Researcher: The target here is the bacterial 50S ribosomal protein L7/L12, part of the ribosome's large subunit. Everything we discuss, poses and rankings alike, is computed, and no experiment stands behind any of it.
Target sequence: MSTVDLIINHITNQTMTYKMLREFTPFSLSEIKYRIEKNEPVMSVNDLKLDELKKIREVINRLNNLGTKVIVKDVTGEITLEVLNNMIASYEGIAEDTEEIDELMFSDED
Starting binder, a 76-residue minibinder: PSLRDQILQAYREGASPDATDAELNRVAERIIAIAAASPDPEIQMLAREAKRVLKRFQRKGLDPDSGLRPVIAILL

A model of the two together, with the target as the first chain:
Amino acid sequence: MSTVDLIINHITNQTMTYKMLREFTPFSLSEIKYRIEKNEPVMSVNDLKLDELKKIREVINRLNNLGTKVIVKDVTGEITLEVLNNMIASYEGIAEDTEEIDELMFSDED
Amino acid sequence: PSLRDQILQAYREGASPDATDAELNRVAERIIAIAAASPDPEIQMLAREAKRVLKRFQRKGLDPDSGLRPVIAILL
């Protein structure tokens, strides 16, 4: 399964940043601190699920508004918010033809 | 080289910032062909699904970069 990953490059407004990440992820504060310190993703979403892509976009926008600098990656490497927006818009276009975005997905099993 | 390495190498070779729509569609088709040549029937099935996804993006006239990404995501 391929993901879009959110990595914190430089944290700003620590209290508000942690509060927001706790709201949008199941991670404890200590897990979030660990991931930031180790440059591991603080949030990862399924690359093929439109609702998940919209959630990580919202988190990115909120982090940017706090001044926290982030890196966004997909299977191809680092991507911009513009690329993520284009992905979402394209998937919305496909879904409008009564085909749900979920039909693009495969279940990855080990 | 692994399937992952072959796919990502094909992406890097063809998907430059200056790539045309036609070039990006050829990259997607090349990546699907790499997977379709695999002897693994599960990978062959994923190649068929990636091809269906690509065809839907092309029918809608959507940006080829946007169609290329789910093709890679399905296969990796």
């Amino acid at each position: 399964m391929s993901t879009v990953d959110l990595i914190i490059n430089h944290i700003t407004n620590q209290t508000m940043t942690y509060k927001m990440l706790r709201e949008f992820t199941p991670f404890s504060l200590s897990e979030i601190k660990y991931r930031i310190e180790k440059n591991e993703p603080v949030m990862s979403v399924n690359d093929l699920k439109l609702d998940e892509l919209k959630k990580i976009r919202e988190v990115i926008n909120r982090l940017n508004n706090l001044g926290t600098k982030v890196i966004v990656k997909d299977v191809t490497g680092e991507i911009t918010l513009e690329v993520l927006n284009n992905m979402i818009a394209s998937y919305e276009g496909i879904a409008e033809d009564t085909e749900e975005i979920d039909e693009l997905m495969f279940s990855d099993e080990d | 080289p692994s399937l992952r390495d072959q796919i990502l190498q094909a992406y890097r070779e063809g998907a430059s910032p200056d790539a045309t729509d036609a070039e990006l569609n050829r990259v997607a088709e090349r990546i699907i062909a790499i997977a379709a040549a695999s002897p693994d029937p599960e990978i062959q099935m994923l190649a068929r699904e990636a091809k269906r996804v690509l065809k839907r993006f092309q029918r809608k006239g959507l940006d080829p970069d946007s169609g290329l990404r789910p093709v890679i995501a399905i296969l990796l």
How does this starting design sit on the target?

Modeller: In the predicted pose it leans on the target mainly through its helices 3 and 4. From helix 3, Val53 packs on the target's Leu104, Phe57 on Ser90, Tyr91 and Ile94, and Lys60 on Ile94 and Asp97, with a salt bridge to Asp97. Leu62, in the loop that follows, covers Ser90 and Ile94. From helix 4, Ser66 hydrogen-bonds to Ser90, Arg69 reaches Asp74, Thr76, Val83 and Met87, Pro70 rests on Tyr91, Ile72 on Val75, and Ala73 and Ile74 sit by the loop at Asp47 and Leu48. At the edges, Tyr11 in helix 1 packs on Thr76 and Leu76 on Val75.

Researcher: Take R69H first. Arg69 forms a salt bridge with the target's Asp74, a hydrogen bond to Thr76, and packs on Val83 and Met87. How should the mutant rank against the incumbent, the starting design?

Modeller: Far below it, by prediction. The model finds no pose for His69 that it trusts, so there are no new contacts to read. A likely reason is that histidine is shorter than arginine and mostly uncharged at neutral pH, a poor partner for Asp74. The starting design stays the incumbent.

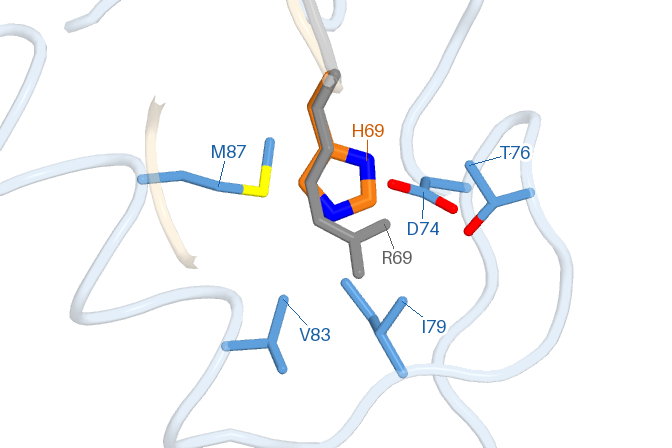
R69H laid onto the earlier design's pose, old side chain gray, new one orange, and target residues including Asp74, Thr76 and Met87 blue. Only one of the repeated predictions is pictured each time, with dashes for its possible hydrogen bonds; the text follows the consensus of the predictions, so the two can differ.

Researcher: And R69D, at the same spot with the same contacts at stake? Tighter or looser?

Modeller: Much looser, as predicted. Again the mutant has no trustworthy pose. Aspartate reverses the charge, so it would probably repel Asp74 where arginine attracts it. The incumbent is unchanged.

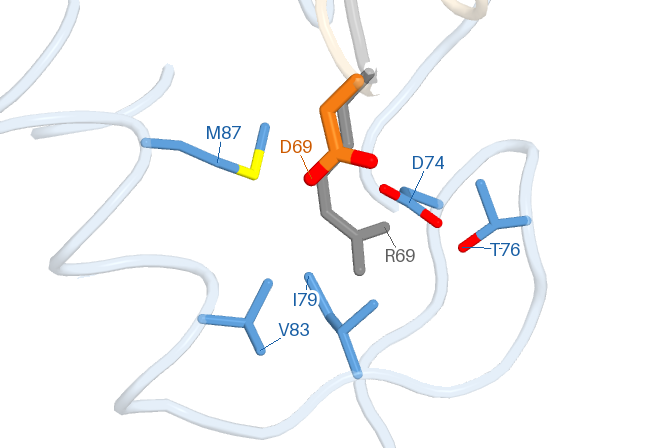
R69D laid onto the earlier design's pose, near the target's Asp74, Thr76, Val83 and Met87.

Researcher: Move to helix 1. Tyr11 packs on the target's Thr76. Would you expect Y11L to loosen the hold?

Modeller: Yes, the prediction is a large loss, with the placement of Leu11 left uncertain. Leucine is greasy but has no aromatic ring, which may matter beside Thr76. One small contact hardly explains so big a drop, though. The starting design remains the incumbent.

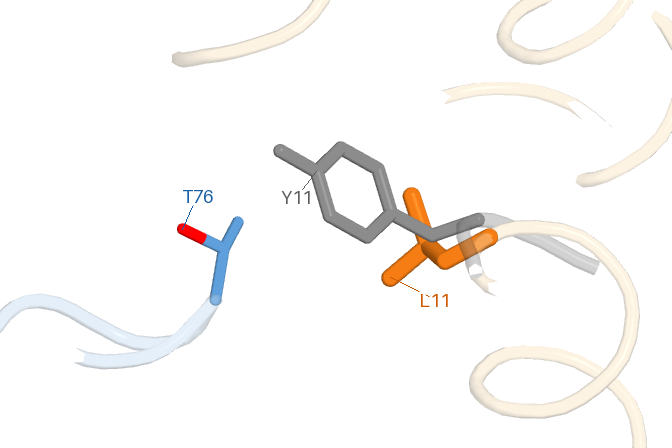
Y11L laid onto the earlier design's pose, beside the target's Thr76.

Researcher: Then Y11R, replacing the same Thr76 contact with a long, charged side chain. Does it raise binding?

Modeller: It doesn't; predicted binding falls steeply, and the complex can't be placed with confidence. Arginine also gives up the aromatic ring, the one thing this mutant shares with Y11L, so that loss is a plausible cause, not a proven one. The incumbent stands.

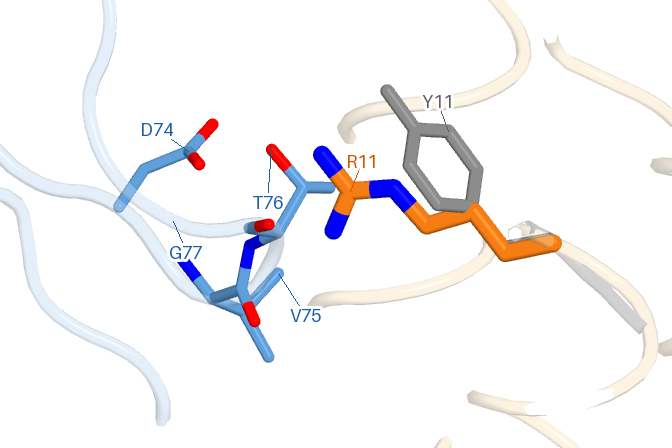
Y11R laid onto the earlier design's pose, with the target's Asp74, Val75, Thr76 and Gly77.

Researcher: Back to position 69, with R69W. Tryptophan is large enough to cover Val83 and Met87, but the link to Asp74 is also in play. Where does it rank?

Modeller: Well below the reference, by prediction, and once more without a dependable pose. Tryptophan offers bulk but no positive charge for Asp74, so size alone probably can't stand in for arginine. The incumbent is still the starting design.

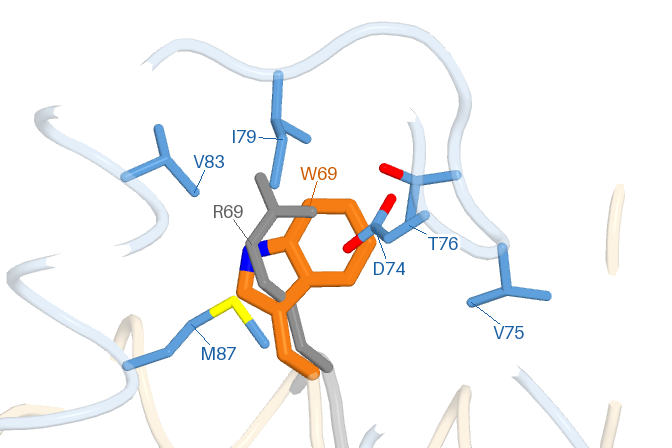
R69W laid onto the earlier design's pose, with the target's Asp74, Thr76, Val83 and Met87 among the residues drawn.

Researcher: Now helix 3. Arg56 only grazes the target's Ile94. Is R56I tighter or looser?

Modeller: Tighter, the model predicts, by a clear margin. Ile56 now packs properly on Ile94, and no other listed contact changes. An oily side chain likely suits that oily neighbour better than a charged one does. R56I is carried forward as the new incumbent.

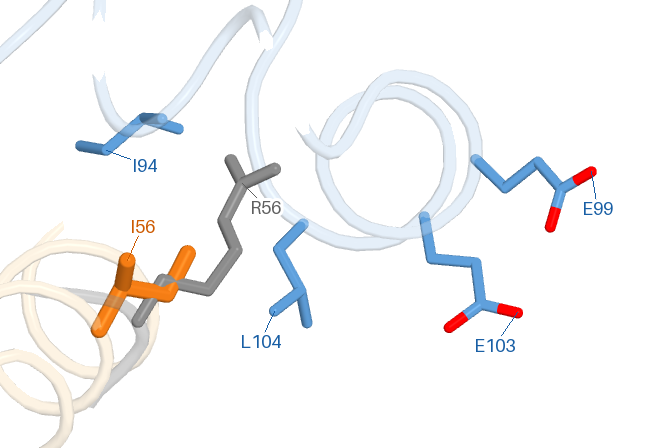
R56I beside the target's Ile94, Glu99, Glu103 and Leu104.

Researcher: On that background, Ser66 in helix 4 lightly brushes the target's Asn86, Met87 and Ser90. Would S66D loosen the hold?

Modeller: Yes, it is predicted to bind less well. Asp66 does pack on Asn86, but Lys60 loses its packing on Ile94. The new negative charge has no positive partner among its neighbours on the target, which may be why the extra contact doesn't pay. R56I stays the incumbent.

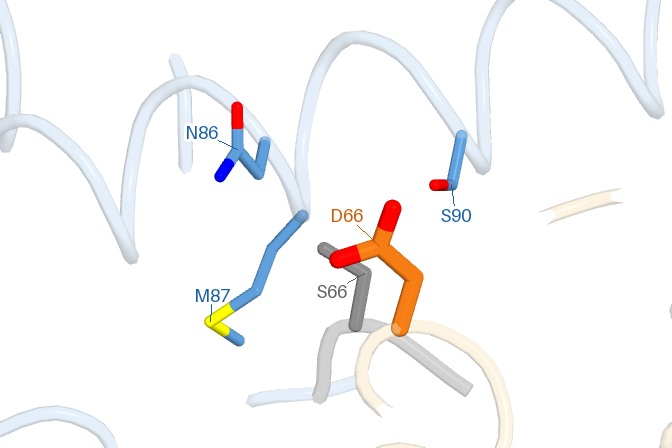
S66D near the target's Asn86, Met87 and Ser90.

Researcher: Let me ask about R69H again, now with Ile56 in place. Arg69 still holds Asp74 and Thr76 and packs on Val83 and Met87. Does the mutation raise binding this time?

Modeller: It doesn't; the predicted loss is as severe as before, and the pose is again unreliable. The better packing at position 56 evidently doesn't compensate. The inference is the same: histidine is a weak substitute for a long, positive side chain facing Asp74. The incumbent keeps Arg69.

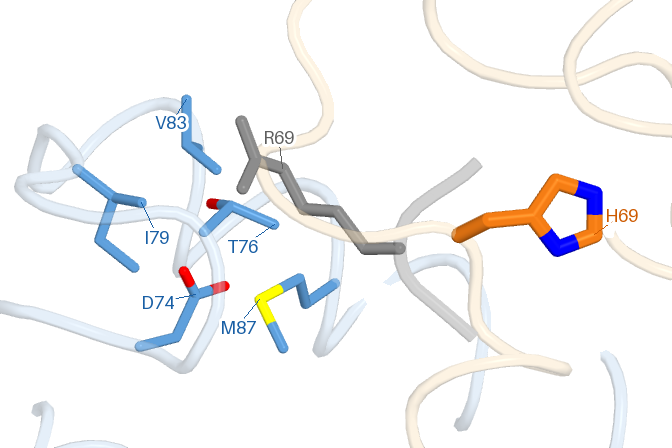
R69H near the target's Asp74, Thr76, Ile79, Val83 and Met87.

Researcher: L8G, then. Leu8 in helix 1 makes only slight contact with the target's Val75. How does the mutant rank?

Modeller: About level with the reference, by prediction. Gly8 has no steady contact with the target, while Arg69 adds packing on Thr76 and the backbone of Ala73 hydrogen-bonds to Ser2. Leu8 was contributing little here, so there was probably little to lose. With no gain, the mutation isn't adopted, and R56I remains the incumbent with Leu8.

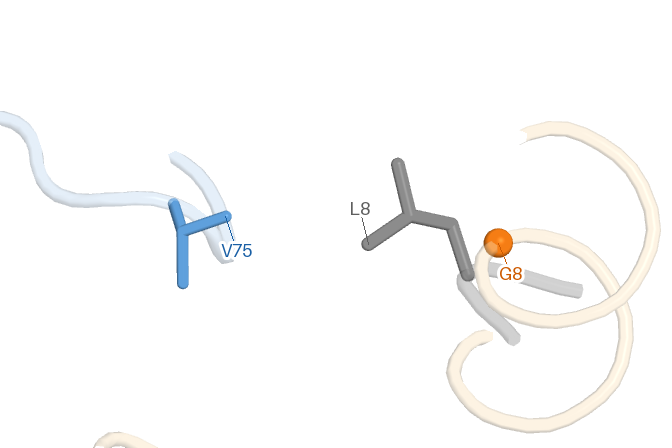
L8G beside the target's Val75.

Researcher: Y11H next. Tyr11 still packs on Thr76 in the incumbent. Tighter or looser?

Modeller: Tighter, according to the prediction, and plainly so. His11 keeps the packing on Thr76. Elsewhere, Ile56 gains contact with the target's Ile101, while Leu76 loses Val75. Histidine keeps an aromatic ring in a smaller, more polar form, which may suit threonine, though the contacts don't settle the matter. The incumbent is now R56I/Y11H.

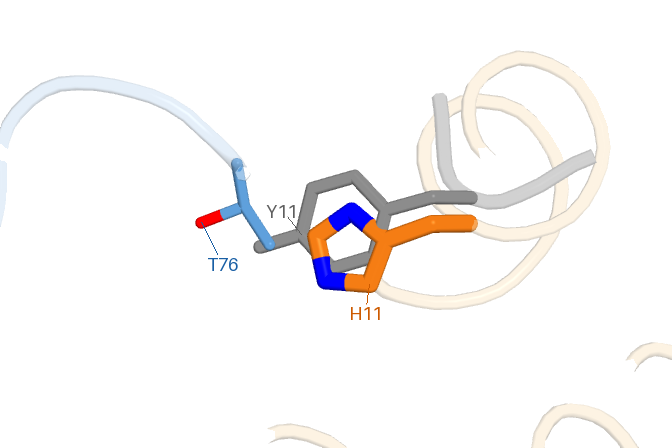
Y11H beside the target's Thr76.

Researcher: Ile56 now packs on both Ile94 and Ile101. Would I56H loosen the hold?

Modeller: Yes, the mutant is predicted to be worse. His56 keeps Ile94 but loses Ile101, and a new hydrogen bond from Ser66 to Ser90 doesn't make up for it. A polar ring is probably less at home than isoleucine beside two isoleucines. The incumbent keeps Ile56.

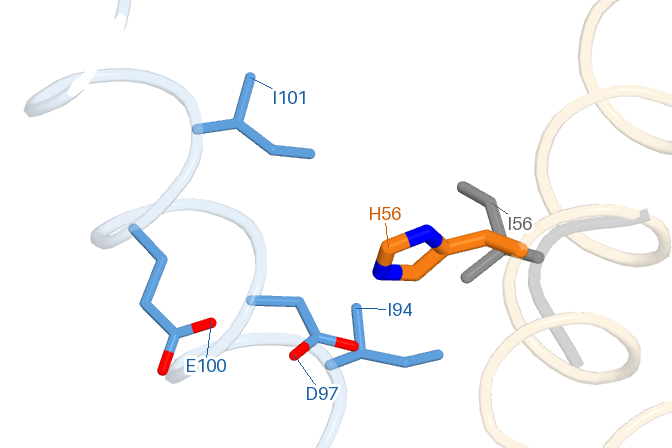
I56H near the target's Ile94, Asp97, Glu100 and Ile101.

Researcher: R69Y puts an aromatic ring with a hydroxyl where Arg69 meets Asp74, Thr76, Val83 and Met87. Does that raise binding?

Modeller: It doesn't; it lowers predicted binding drastically, and no firm pose emerges. Tyrosine can hydrogen-bond and pack, but it carries no positive charge, so Asp74 probably loses its partner. R56I/Y11H stays in place.

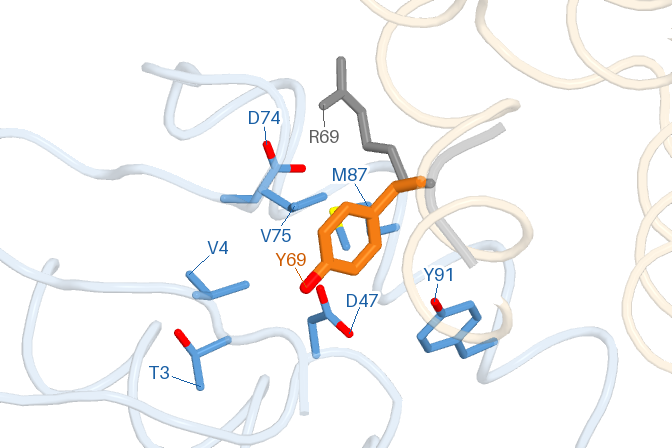
R69Y laid onto the earlier design's pose, with the target's Asp47, Asp74, Met87 and Tyr91 among the residues drawn.

Researcher: Leu62, in the loop after helix 3, packs on Ser90 and Ile94. Where does L62F rank?

Modeller: Below the reference, the prediction says. Phe62 keeps both contacts and adds Gly93, yet Ile56 loses Ile101 and Ile72 loses Val75. The larger ring may be crowding a spot that leucine fits, at the expense of packing elsewhere. The incumbent keeps Leu62.

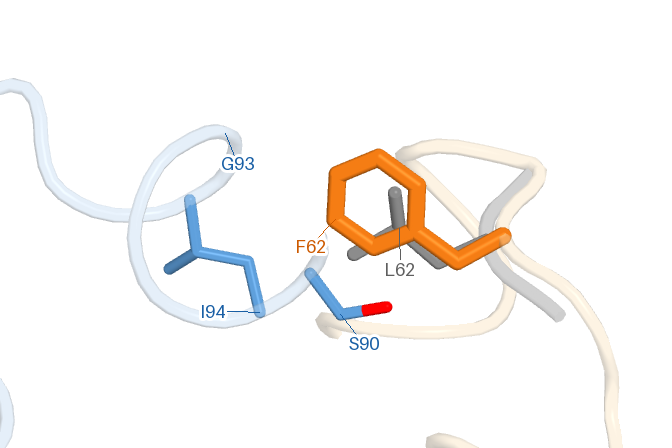
L62F near the target's Ser90, Gly93 and Ile94.

Researcher: Phe57 in helix 3 covers Ser90, Tyr91 and Ile94. Is F57L tighter or looser?

Modeller: Far looser, by prediction, with no settled pose for the mutant. Leucine is oily too, but smaller and without a ring, so it probably can't cover the same three residues. The incumbent is unchanged.

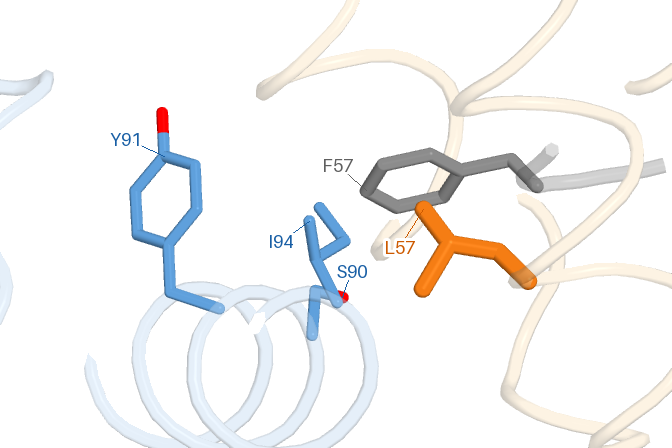
F57L near the target's Ser90, Tyr91 and Ile94.

Researcher: Back in the loop, L62K swaps the leucine on Ser90 and Ile94 for a charged side chain. Would it loosen the hold?

Modeller: Yes, and the expected loss is large. Lys62 just skims Ser90 and gives up Ile94, and Ile72 loses Val75 as well. A charged side chain is likely a poor match for Ile94. Leu62 stays in the incumbent.

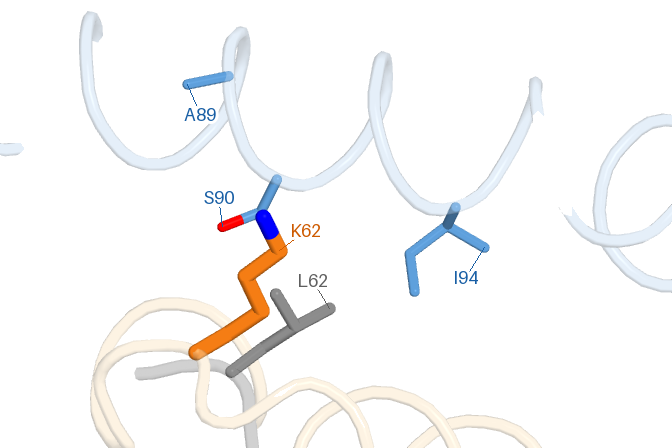
L62K near the target's Ala89, Ser90 and Ile94.

Researcher: And F57M? Methionine is long, flexible and oily, facing the same Ser90, Tyr91 and Ile94. Does it raise binding?

Modeller: It doesn't; predicted binding drops heavily, and the pose can't be relied on. Like leucine, methionine lacks the flat aromatic ring, which is the likeliest common factor. R56I/Y11H keeps Phe57.

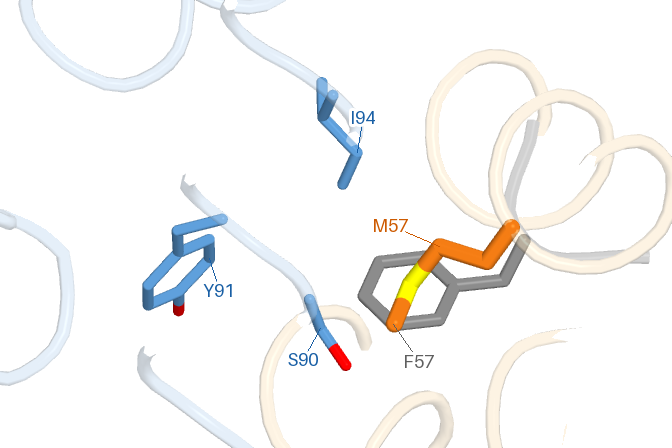
F57M near the target's Ser90, Tyr91 and Ile94.

Researcher: R69N is polar, but shorter than the arginine that holds Asp74 and Thr76 and packs on Val83 and Met87. How does it rank?

Modeller: Far below the incumbent in the predictions, and without a credible pose. Asparagine can hydrogen-bond, but it is short and uncharged, so it probably can't replace the pairing with Asp74. The incumbent still has Arg69.

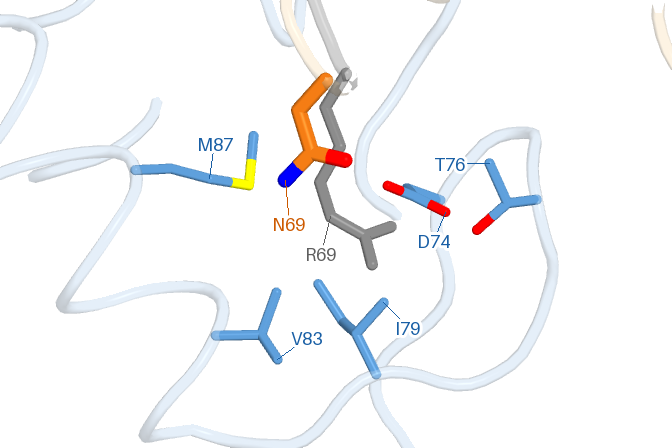
R69N laid onto the earlier design's pose, near the target's Asp74, Thr76, Val83 and Met87.

Researcher: Next door in helix 4, Pro70 packs on the target's Tyr91. Is P70R tighter or looser?

Modeller: Much tighter, by prediction. The side chain of Arg70 hydrogen-bonds to the backbone of Leu48 and packs on both Leu48 and Tyr91. Ser66's side chain also hydrogen-bonds to the backbone of Met87, and Leu76 pairs backbone to backbone with Met1, while Ile72 loses Val75. Arginine's length and hydrogen-bonding ability, both beyond proline's side chain, probably account for the new link to Leu48. P70R joins the incumbent.

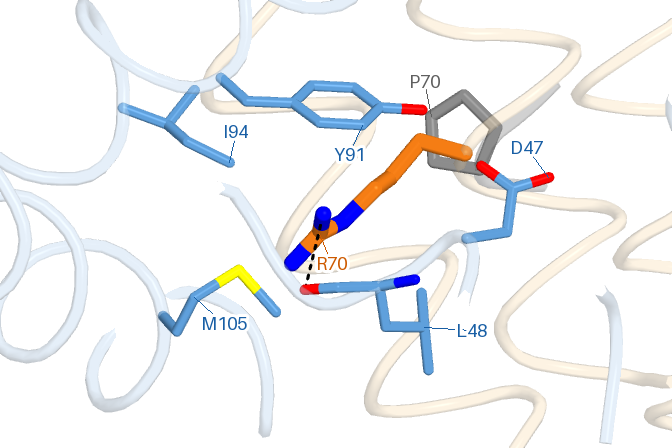
P70R near the target's Asp47, Leu48, Tyr91, Ile94 and Met105.

Researcher: So which design finishes on top?

Modeller: R56I/Y11H/P70R, predicted to be far better than the starting design, with a confident interface.
Final sequence: PSLRDQILQAHREGASPDATDAELNRVAERIIAIAAASPDPEIQMLAREAKRVLKIFQRKGLDPDSGLRRVIAILL

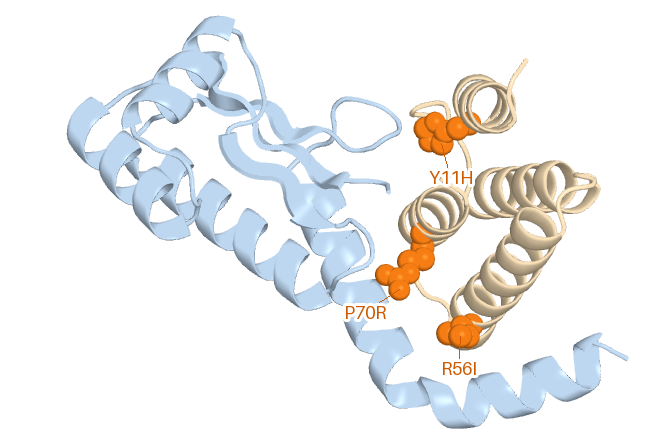
The whole final complex, target pale blue and binder pale orange, with the side chains at positions 11, 56 and 70 as orange spheres.

Researcher: What does this target want from a binder, then?

Modeller: The predictions favor an oily core on helix 3 framed by well-placed positive charge. At position 57 they favor phenylalanine over leucine or methionine, against Ser90, Tyr91 and Ile94. At 56 they favor isoleucine over arginine or histidine, facing Ile94 and Ile101. In the loop, leucine at 62 does better than bulkier phenylalanine and much better than charged lysine.

On helix 4, Arg69 looks hardest to replace: histidine, aspartate, tryptophan, tyrosine and asparagine all fall far behind. What they lack is a long, positive side chain that can pair with Asp74, bond to Thr76 and still pack on Val83 and Met87. Arg70 is favored over proline, though nothing else is tried there. Ser66 is favored over aspartate.

Researcher: And helix 1?

Modeller: Position 11 seems to want an aromatic ring on Thr76. Histidine is favored over tyrosine, but leucine and arginine are judged before R56I is in place, so that comparison is less direct. Position 8 tolerates glycine with little predicted change.

The target's acidic residues also matter. In the final pose, Lys60 pairs with Asp97 and Arg52 with Asp102, contacts worth keeping even though neither position is varied. What the predictions advise against is negative charge at 66 or 69, polar or charged side chains against Ile94, and trading Arg69 for bulk alone.